The starting design is a 65-residue minibinder that lays two helices against SarZ, an HTH-type transcriptional regulator from Peptostreptococcus.

Target sequence: MKNQDKNLYYAISRTINMIQRDAEKIFSKYDLTRGQFSIMEVLHKNGESSIGNVQETILMTGGNIPVIVNNLIKKGLLVRKQDEADRRRYLLSLTDAGNNLISKVIPEHDALIKEFFSSVGSNEKNTLINIFNDLSAK

Starting binder: HLTPAEREAGVDRVKDLFEEVLDEAVAVQDRIENGDGDEAELRAELQALMDTRSALAEILRALRQ

Computed backbone of the complex, before any changes:
């Protein structure tokens, strides 16, 4: 009973560590951190967004969003502009260079995830997704 | 027990503050990186902004369930 819960926790932990380690190799190849990739991926998917919307969409916790945003701006991958509709607000968007870069990284990251879970059947995936969604909704 | 309208209005107000705090945090971080001002004071200000961001995020979660 108690051993089964711990064994599940450790299996999840090992699995997450493995896929994140391999993902870091992809990000490093493109001179990106996980945090930088996450912000760029959100902006690529959702388009121009406020920093608050980006912060709320990113699944990572504890990241220093102001540092990451400024680093991406310095790399020429992100721009921060005043919102013309509300000049007290700023909007984030990818530059052409940022879009070109993330368009290369996303397919590699997607392929890693697909290969990692390739031995798990569709029904098993759906069951796991439902279980984890229920646990995290608490 | 908040009504749906009261809950929505609260979310809007807290979201506005959340955006203001994050926008200011980016500006303070930029000043630190450019050496524009007293670094110790700027880092203390940045820490206070990020603490406020965390508190506002908790309030948003509570309002949205």
């Amino acid at each position: 009973m108690k051993n089964q819960d711990k064994n599940l926790y450790y299996a999840i932990s090992r699995t997450i560590n493995m896929i994140q380690r391999d993902a870091e190799k992809i990000f490093s190849k493109y001179d990106l951190t996980r945090g930088q990739f996450s912000i760029m991926e959100v902006l690529h998917k959702n388009g121009e967004s406020s920093i608050g919307n980006v912060q709320e969409t990113i699944l990572m916790t504890g990241g220093n969003i102001p540092v990451i945003v400024n680093n991406l701006i310095k790399k020429g991958l992100l721009v921060r502009k005043q919102d013309e509709a509300d000049r007290r607000r700023y909007l984030l968007s990818l530059t052409d260079a940022g879009n070109n870069l993330i368009s290369k990284v996303i397919p590699e990251h997607d392929a890693l995830i697909k290969e990692f879970f390739s031995s798990v059947g569709s029904n098993e995936k759906n069951t796991l997704i439902n279980i984890f969604n229920d646990l995290s909704a608490k | 027990h908040l009504t749906p309208a009261e809950r929505e209005a609260g979310v809007d107000r807290v979201k506005d503050l959340f955006e203001e705090v994050l926008d200011e945090a980016v500006a303070v971080q930029d000043r630190i990186e450019n050496g524009d001002g007293d670094e110790a004071e700027l880092r203390a200000e940045l820490q206070a902004l990020m603490d406020t961001r965390s508190a506002l995020a908790e309030i948003l979660r509570a309002l949205r369930q």

The binder's first helix makes most of the contacts, running from target Gly52, Asn53 and Glu56, past Ile51 and Arg80, to Pro66, Val67 and Lys74. The second reaches target Pro66, Gln55 and Glu56. All structures here are predicted, and each effect reflects a computed assessment of the interface, with nothing measured. Swaps are always in the binder, and each mutant is built on the running best.

## Mutant 1: Leu22Gly/Asp30Thr

Leu22 rests against target Ile51 and Gln55, while Asp30 only grazes target Asn70. With glycine and threonine in their places, the predicted effect is strongly negative. The binder can no longer be placed reliably. Glycine probably costs both hydrophobic contact and helix stability, though the two swaps are not separated.

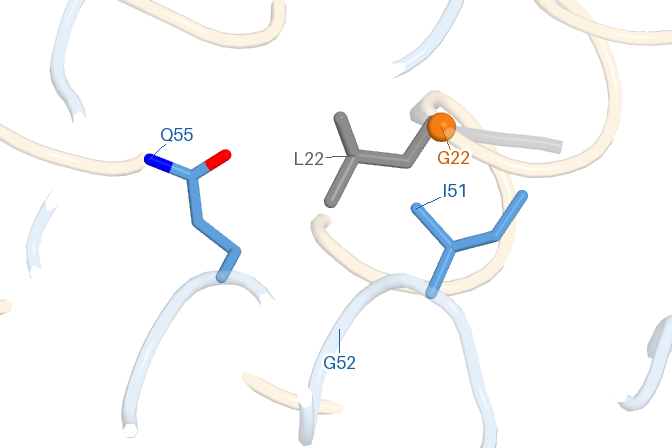
Leu22Gly beside Ile51, Gly52 and Gln55, with the old side chain gray, the new residue orange and the target's residues blue. In every panel, a dashed line is a polar contact in that particular model; a bond that most other predictions lack is treated as absent in the text.

## Mutant 2: Lys15Tyr

Lys15 lies over target Gly52, hydrogen-bonds to Asn53 and forms a salt bridge with Glu56. Tyrosine comes out behind in the prediction. It reaches the same residues but gives up the charge pair, which its ring apparently does not repay in this setting.

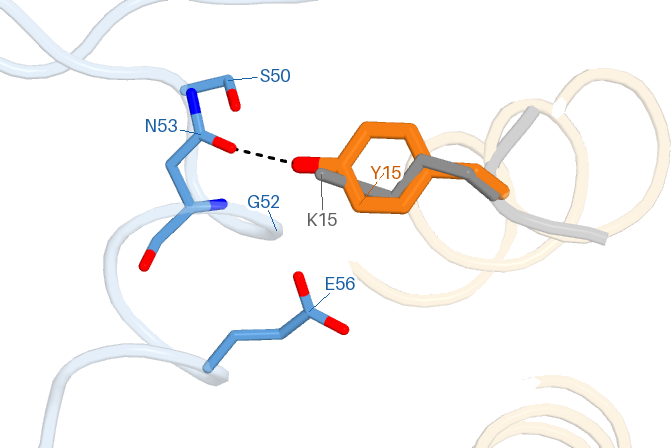
Lys15Tyr with target Gly52, Asn53 and Glu56.

## Mutant 3: Arg53Trp/Ser54Asp

On the second helix, Arg53 hydrogen-bonds to target Gln55, and Ser54 has no lasting partner. The double swap is predicted to stabilize the complex and becomes the running best.

Trp53 keeps the Gln55 bond and spreads over target Ile51, Gly63, Ile65 and Pro66, while Asp54 bonds to the Gly63 backbone. An indole seems well suited to a nonpolar patch with a polar edge, though either swap may contribute. The binder also shifts, gaining salt bridges from its Asp12 and Asp16 to target Arg89 and Arg88, respectively.

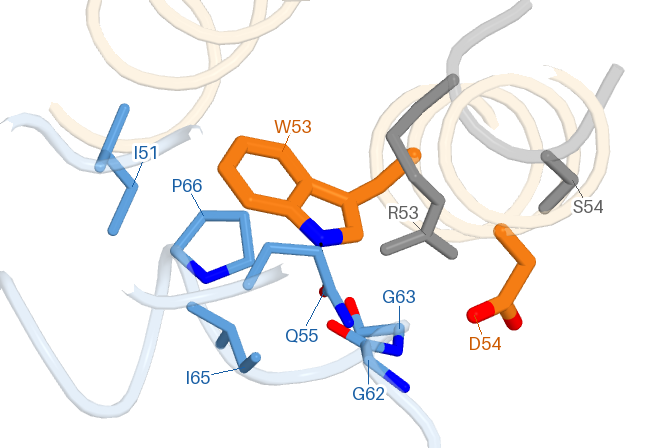
Arg53Trp/Ser54Asp with target Ile51, Gln55, Gly63, Ile65 and Pro66.

## Mutant 4: Asp30Met/Trp53Ile

Asp30 now pairs with target Lys74, and Trp53 covers the patch around target Ile65. This mutant falls far behind in the prediction. Met30 merely brushes target Asn70 and Arg80, Ile53 makes no consistent contact, and the binder moves again. Losing both the ring and the salt bridge is the likely cause.

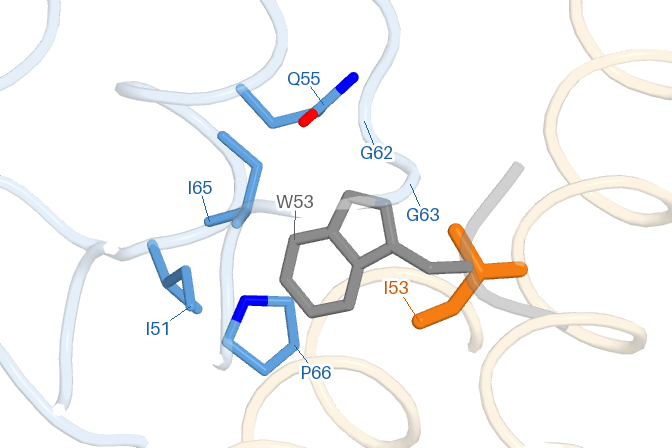
Trp53Ile with target Ile51, Gln55, Ile65 and Pro66.

## Mutant 5: Asp23Lys/Leu46Met

Asp23 forms a salt bridge with target Arg80, and Leu46 leans on target Val67. Here the predicted effect is negative. Met46 retains the valine contact, but Lys23 finds no partner, so a positive charge near the arginine is the more obvious suspect.

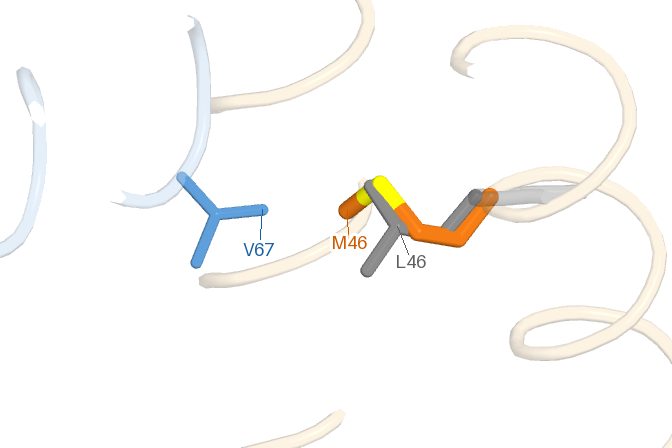
Leu46Met beside target Val67.

## Mutant 6: Asp23Ser/Leu46Val

The same residues, facing target Arg80 and Val67, are swapped for smaller ones. Together they are predicted to destabilize the complex severely. Ser23 still hydrogen-bonds to Arg80, and Val46 hardly reaches Val67, which binder Met50 now touches. A lost charge pair and looser packing may add up, but the contacts do not explain why the drop exceeds the previous one.

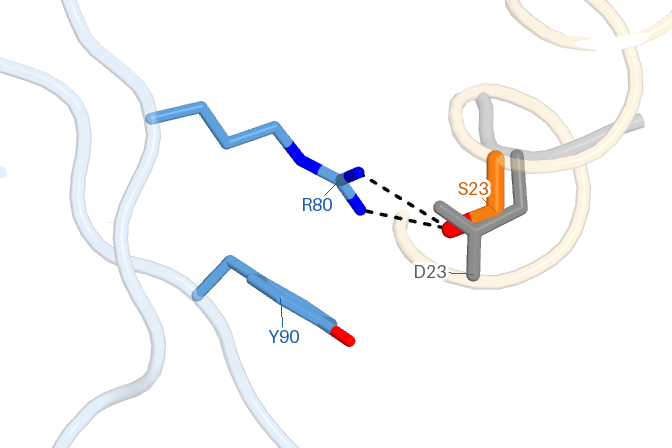
Asp23Ser with target Arg80 and Tyr90.

## Mutant 7: Glu33Lys/Arg64His

Glu33 and Arg64 make salt bridges at opposite ends of the interface, with target Lys74 and Glu56 respectively. The prediction puts this mutant behind the running best. Lys33 disengages, plausibly repelled by Lys74, while His64 holds Glu56 through a hydrogen bond without the charge pairing.

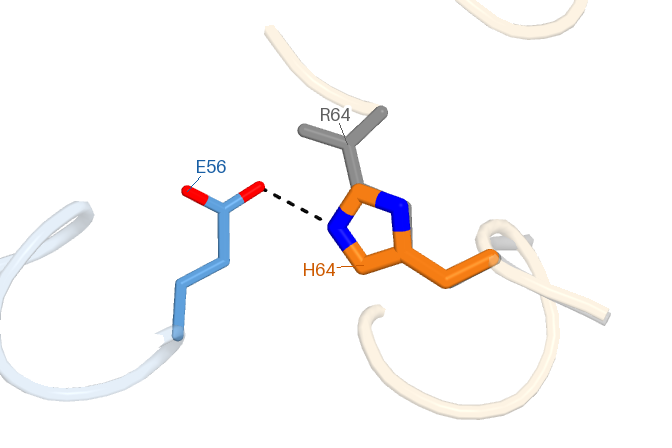
Arg64His beside target Glu56.

## Mutant 8: Glu33Lys/Arg64Gln

The partners of target Lys74 and Glu56 change again, this time with glutamine at position 64. The predicted effect is negative. Gln64 hydrogen-bonds to Glu56, and Lys33 again has no partner. The salt bridges appear useful, but because both mutants share Glu33Lys, the cost of replacing Arg64 alone is unknown.

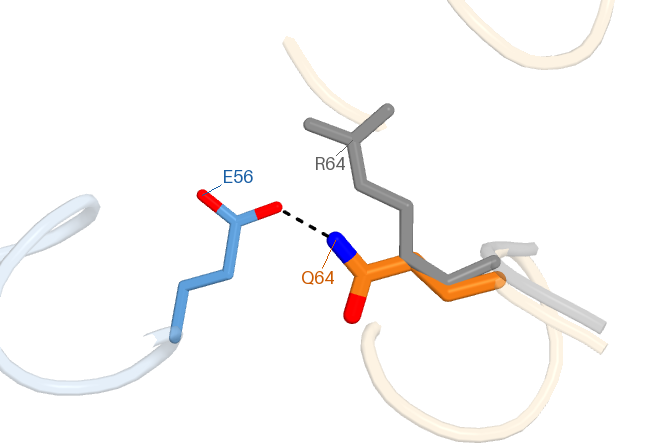
Arg64Gln beside target Glu56.

## Mutant 9: Asp16Leu/Gln29Met

Asp16 pairs with Arg88 and Arg89 in a target loop. Gln29 touches target Val67 and hydrogen-bonds to Asn70 and Asn71. The mutant comes out ahead in the prediction, and both swaps are carried forward.

Leu16 lies against Arg88, and Met29 against Val67 and Asn70. The old polar bonds are gone, as are those from binder Asp12 to target Arg89. Exposed polar bonds compete with water, so nonpolar packing may be worth more here, although neither swap can take the credit alone.

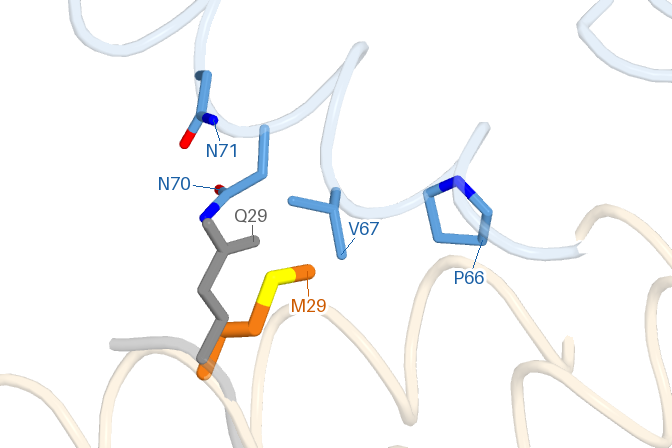
Gln29Met with target Pro66, Val67, Asn70 and Asn71.

## Mutant 10: Trp53Leu

Trp53 covers target Ile51, Ile65 and Pro66 and bonds to Gln55. Leucine is predicted to destabilize the complex greatly, and no dependable binding arrangement emerges. Hydrophobicity alone seems insufficient, since leucine lacks both the indole's reach and its hydrogen-bond donor.

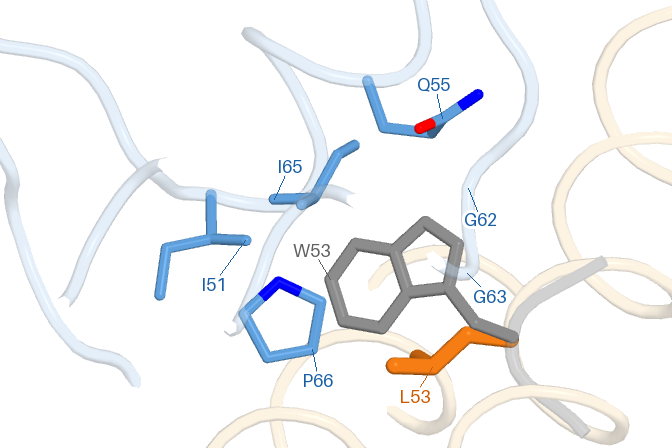
Trp53Leu with target Ile51, Gln55, Ile65 and Pro66.

## Mutant 11: Met29Gly

Met29 sits against target Val67 and Asn70. Removing its side chain has a large negative effect in the prediction. Gly29 only skims Asn70, and binder Ala57 loses touch with target Gln55. Lost packing is the likely reason, perhaps compounded by a more flexible helix.

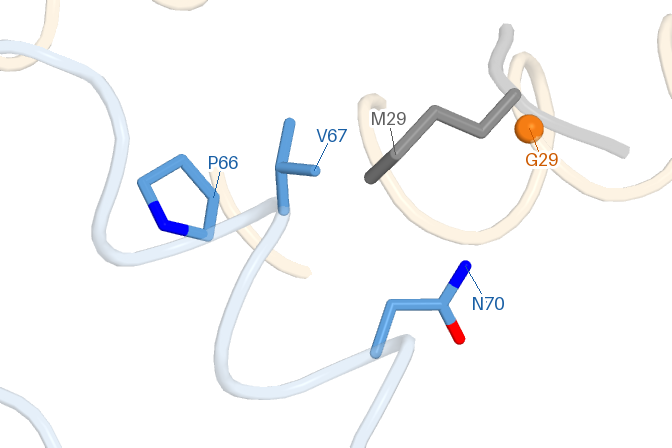
Met29Gly with target Pro66, Val67 and Asn70.

## Mutant 12: Lys15Asn/Asp54Tyr

Lys15 engages target Gly52, Asn53 and Glu56, while Asp54 meets target Gly62 and the Gly63 backbone. This pair comes out behind in the prediction. Tyr54 keeps the backbone bond, but Asn15 scarcely reaches Gly52, and binder Glu19 loses contacts with target Ile51, Arg89 and Tyr90. Asparagine may be too short, though the tyrosine could share the blame.

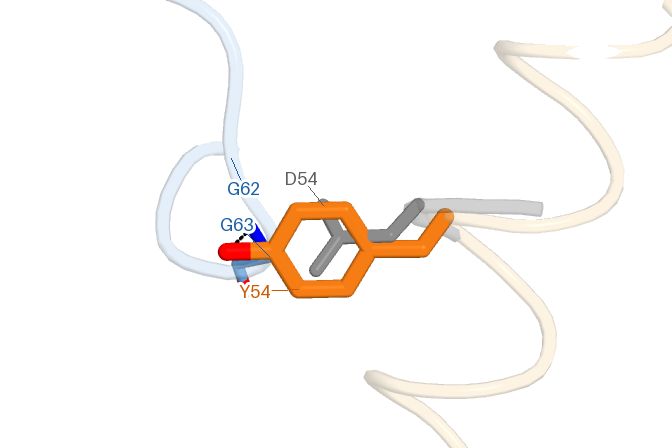
Asp54Tyr with target Gly62 and Gly63.

## Mutant 13: Trp53Asn

The ring spanning target Ile51, Gln55, Ile65 and Pro66 gives way to a small amide. The predicted effect is negative. The new asparagine keeps the Gln55 hydrogen bond and touches Pro66, but misses both isoleucines. That bond may be why it suffers less than leucine, while the remaining loss suggests that the ring's breadth matters too.

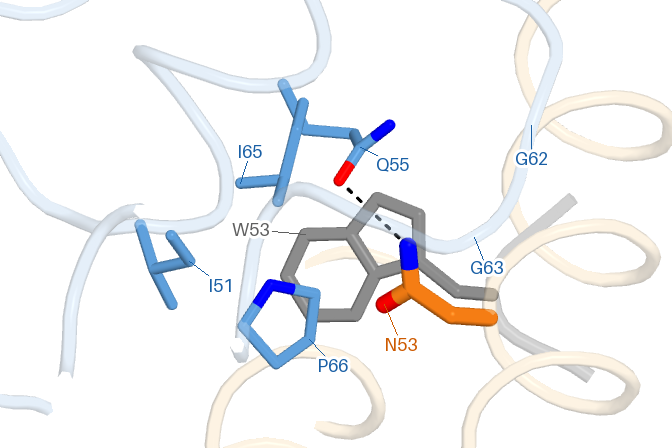
Trp53Asn with target Ile51, Gln55, Ile65 and Pro66.

## Mutant 14: Lys15Tyr

Lys15 still touches target Gly52, bonds to Asn53 and pairs with Glu56. On the present running best, tyrosine is predicted to stabilize the complex, and it is kept.

Tyr15 lies across those residues and hydrogen-bonds to both Asn53 and Glu56. Binder Phe18 and Met50 also gain contact with target Gly52 and Pro66, respectively. In mutant 2 the same swap makes no hydrogen bond to Glu56, so the intervening swaps and the binder's shift may have positioned the ring better.

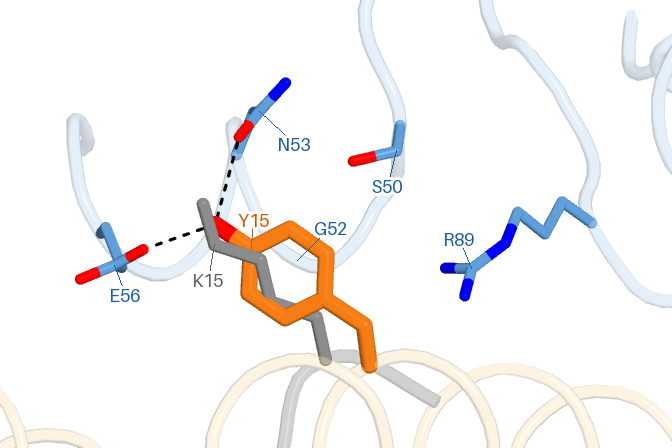
Lys15Tyr with target Gly52, Asn53, Glu56 and Arg89.

## Mutant 15: Asp12Trp/Met29Ala

Asp12 has only a glancing contact with target Arg89, whereas Met29 rests on target Val67 and Asn70. In the prediction, the mutant lands far behind. Trp12 settles against target Arg88 and Arg89, but binder Leu16 loses its Arg89 contact and Ala29 hardly reaches Asn70. Given the result for Met29Gly, shortening the methionine probably accounts for much of the loss.

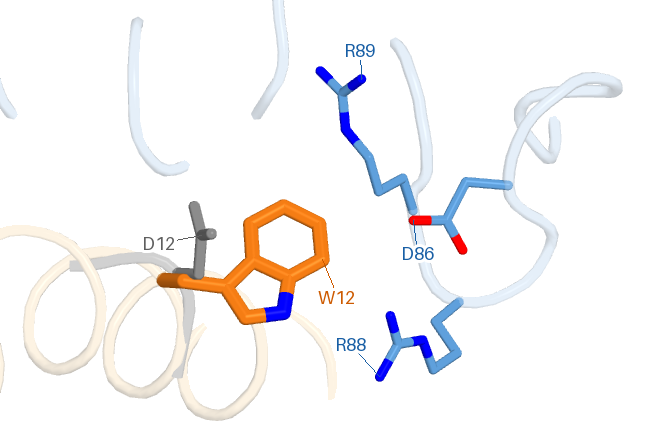
Asp12Trp with target Asp86, Arg88 and Arg89.

## Mutant 16: Phe18Met/Leu22Phe

Phe18 lies on target Gly52 and Gln55, and Leu22 sits among target Ile51, Pro66 and Arg80. The predicted effect is roughly neutral, so the running best stands. Phe22 additionally reaches target Val69, while Met18 makes only faint contact and binder Tyr15 loses its bond to target Asn53. The gains and losses may cancel.

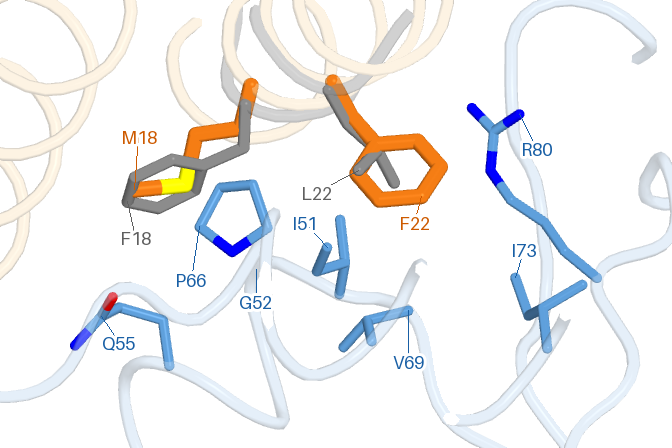
Phe18Met/Leu22Phe with target Ile51, Gly52, Gln55, Pro66, Val69 and Arg80.

## The final design and what SarZ favors

The overall best is mutant 14, carrying Lys15Tyr/Asp16Leu/Gln29Met/Arg53Trp/Ser54Asp. It comes out far ahead of the start in the prediction, with a confidently modelled interface.

Final binder: HLTPAEREAGVDRVYLLFEEVLDEAVAVMDRIENGDGDEAELRAELQALMDTWDALAEILRALRQ

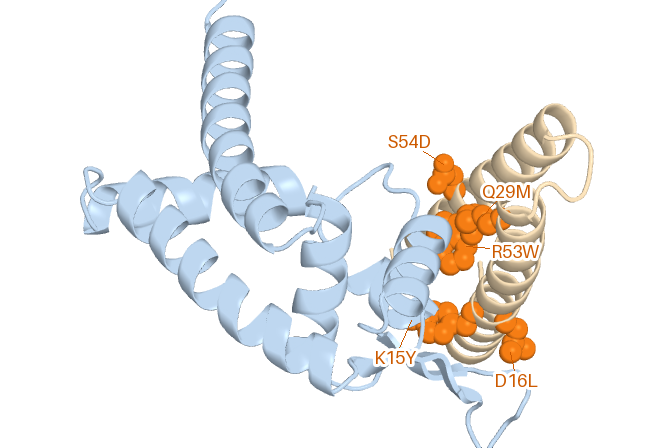
The whole final complex, with the target pale blue, the binder pale orange and the side chains that differ from the start as orange spheres.

The predictions most clearly favor tryptophan at binder position 53, covering target Ile51, Ile65 and Pro66 while bonding to Gln55, and a long side chain such as methionine at 29, against target Val67 and Asn70. Position 15 should reach target Asn53 and Glu56, with tyrosine preferred to lysine only in the later design. Leu16 and Asp54 belong to favorable pairs, though neither is tested alone.

Around these, the predictions favor a bulky hydrophobic residue at binder position 22 and complementary charges: acids at 19 and 23 for target Arg80, acids at 30 and 33 for target Lys74, and arginine at 64 for target Glu56. That advice rests on modelled contacts and double swaps, so it is less certain. The predictions argue against aliphatic replacements for Trp53, very small residues at 22 or 29, and lysines facing the target's positive charges.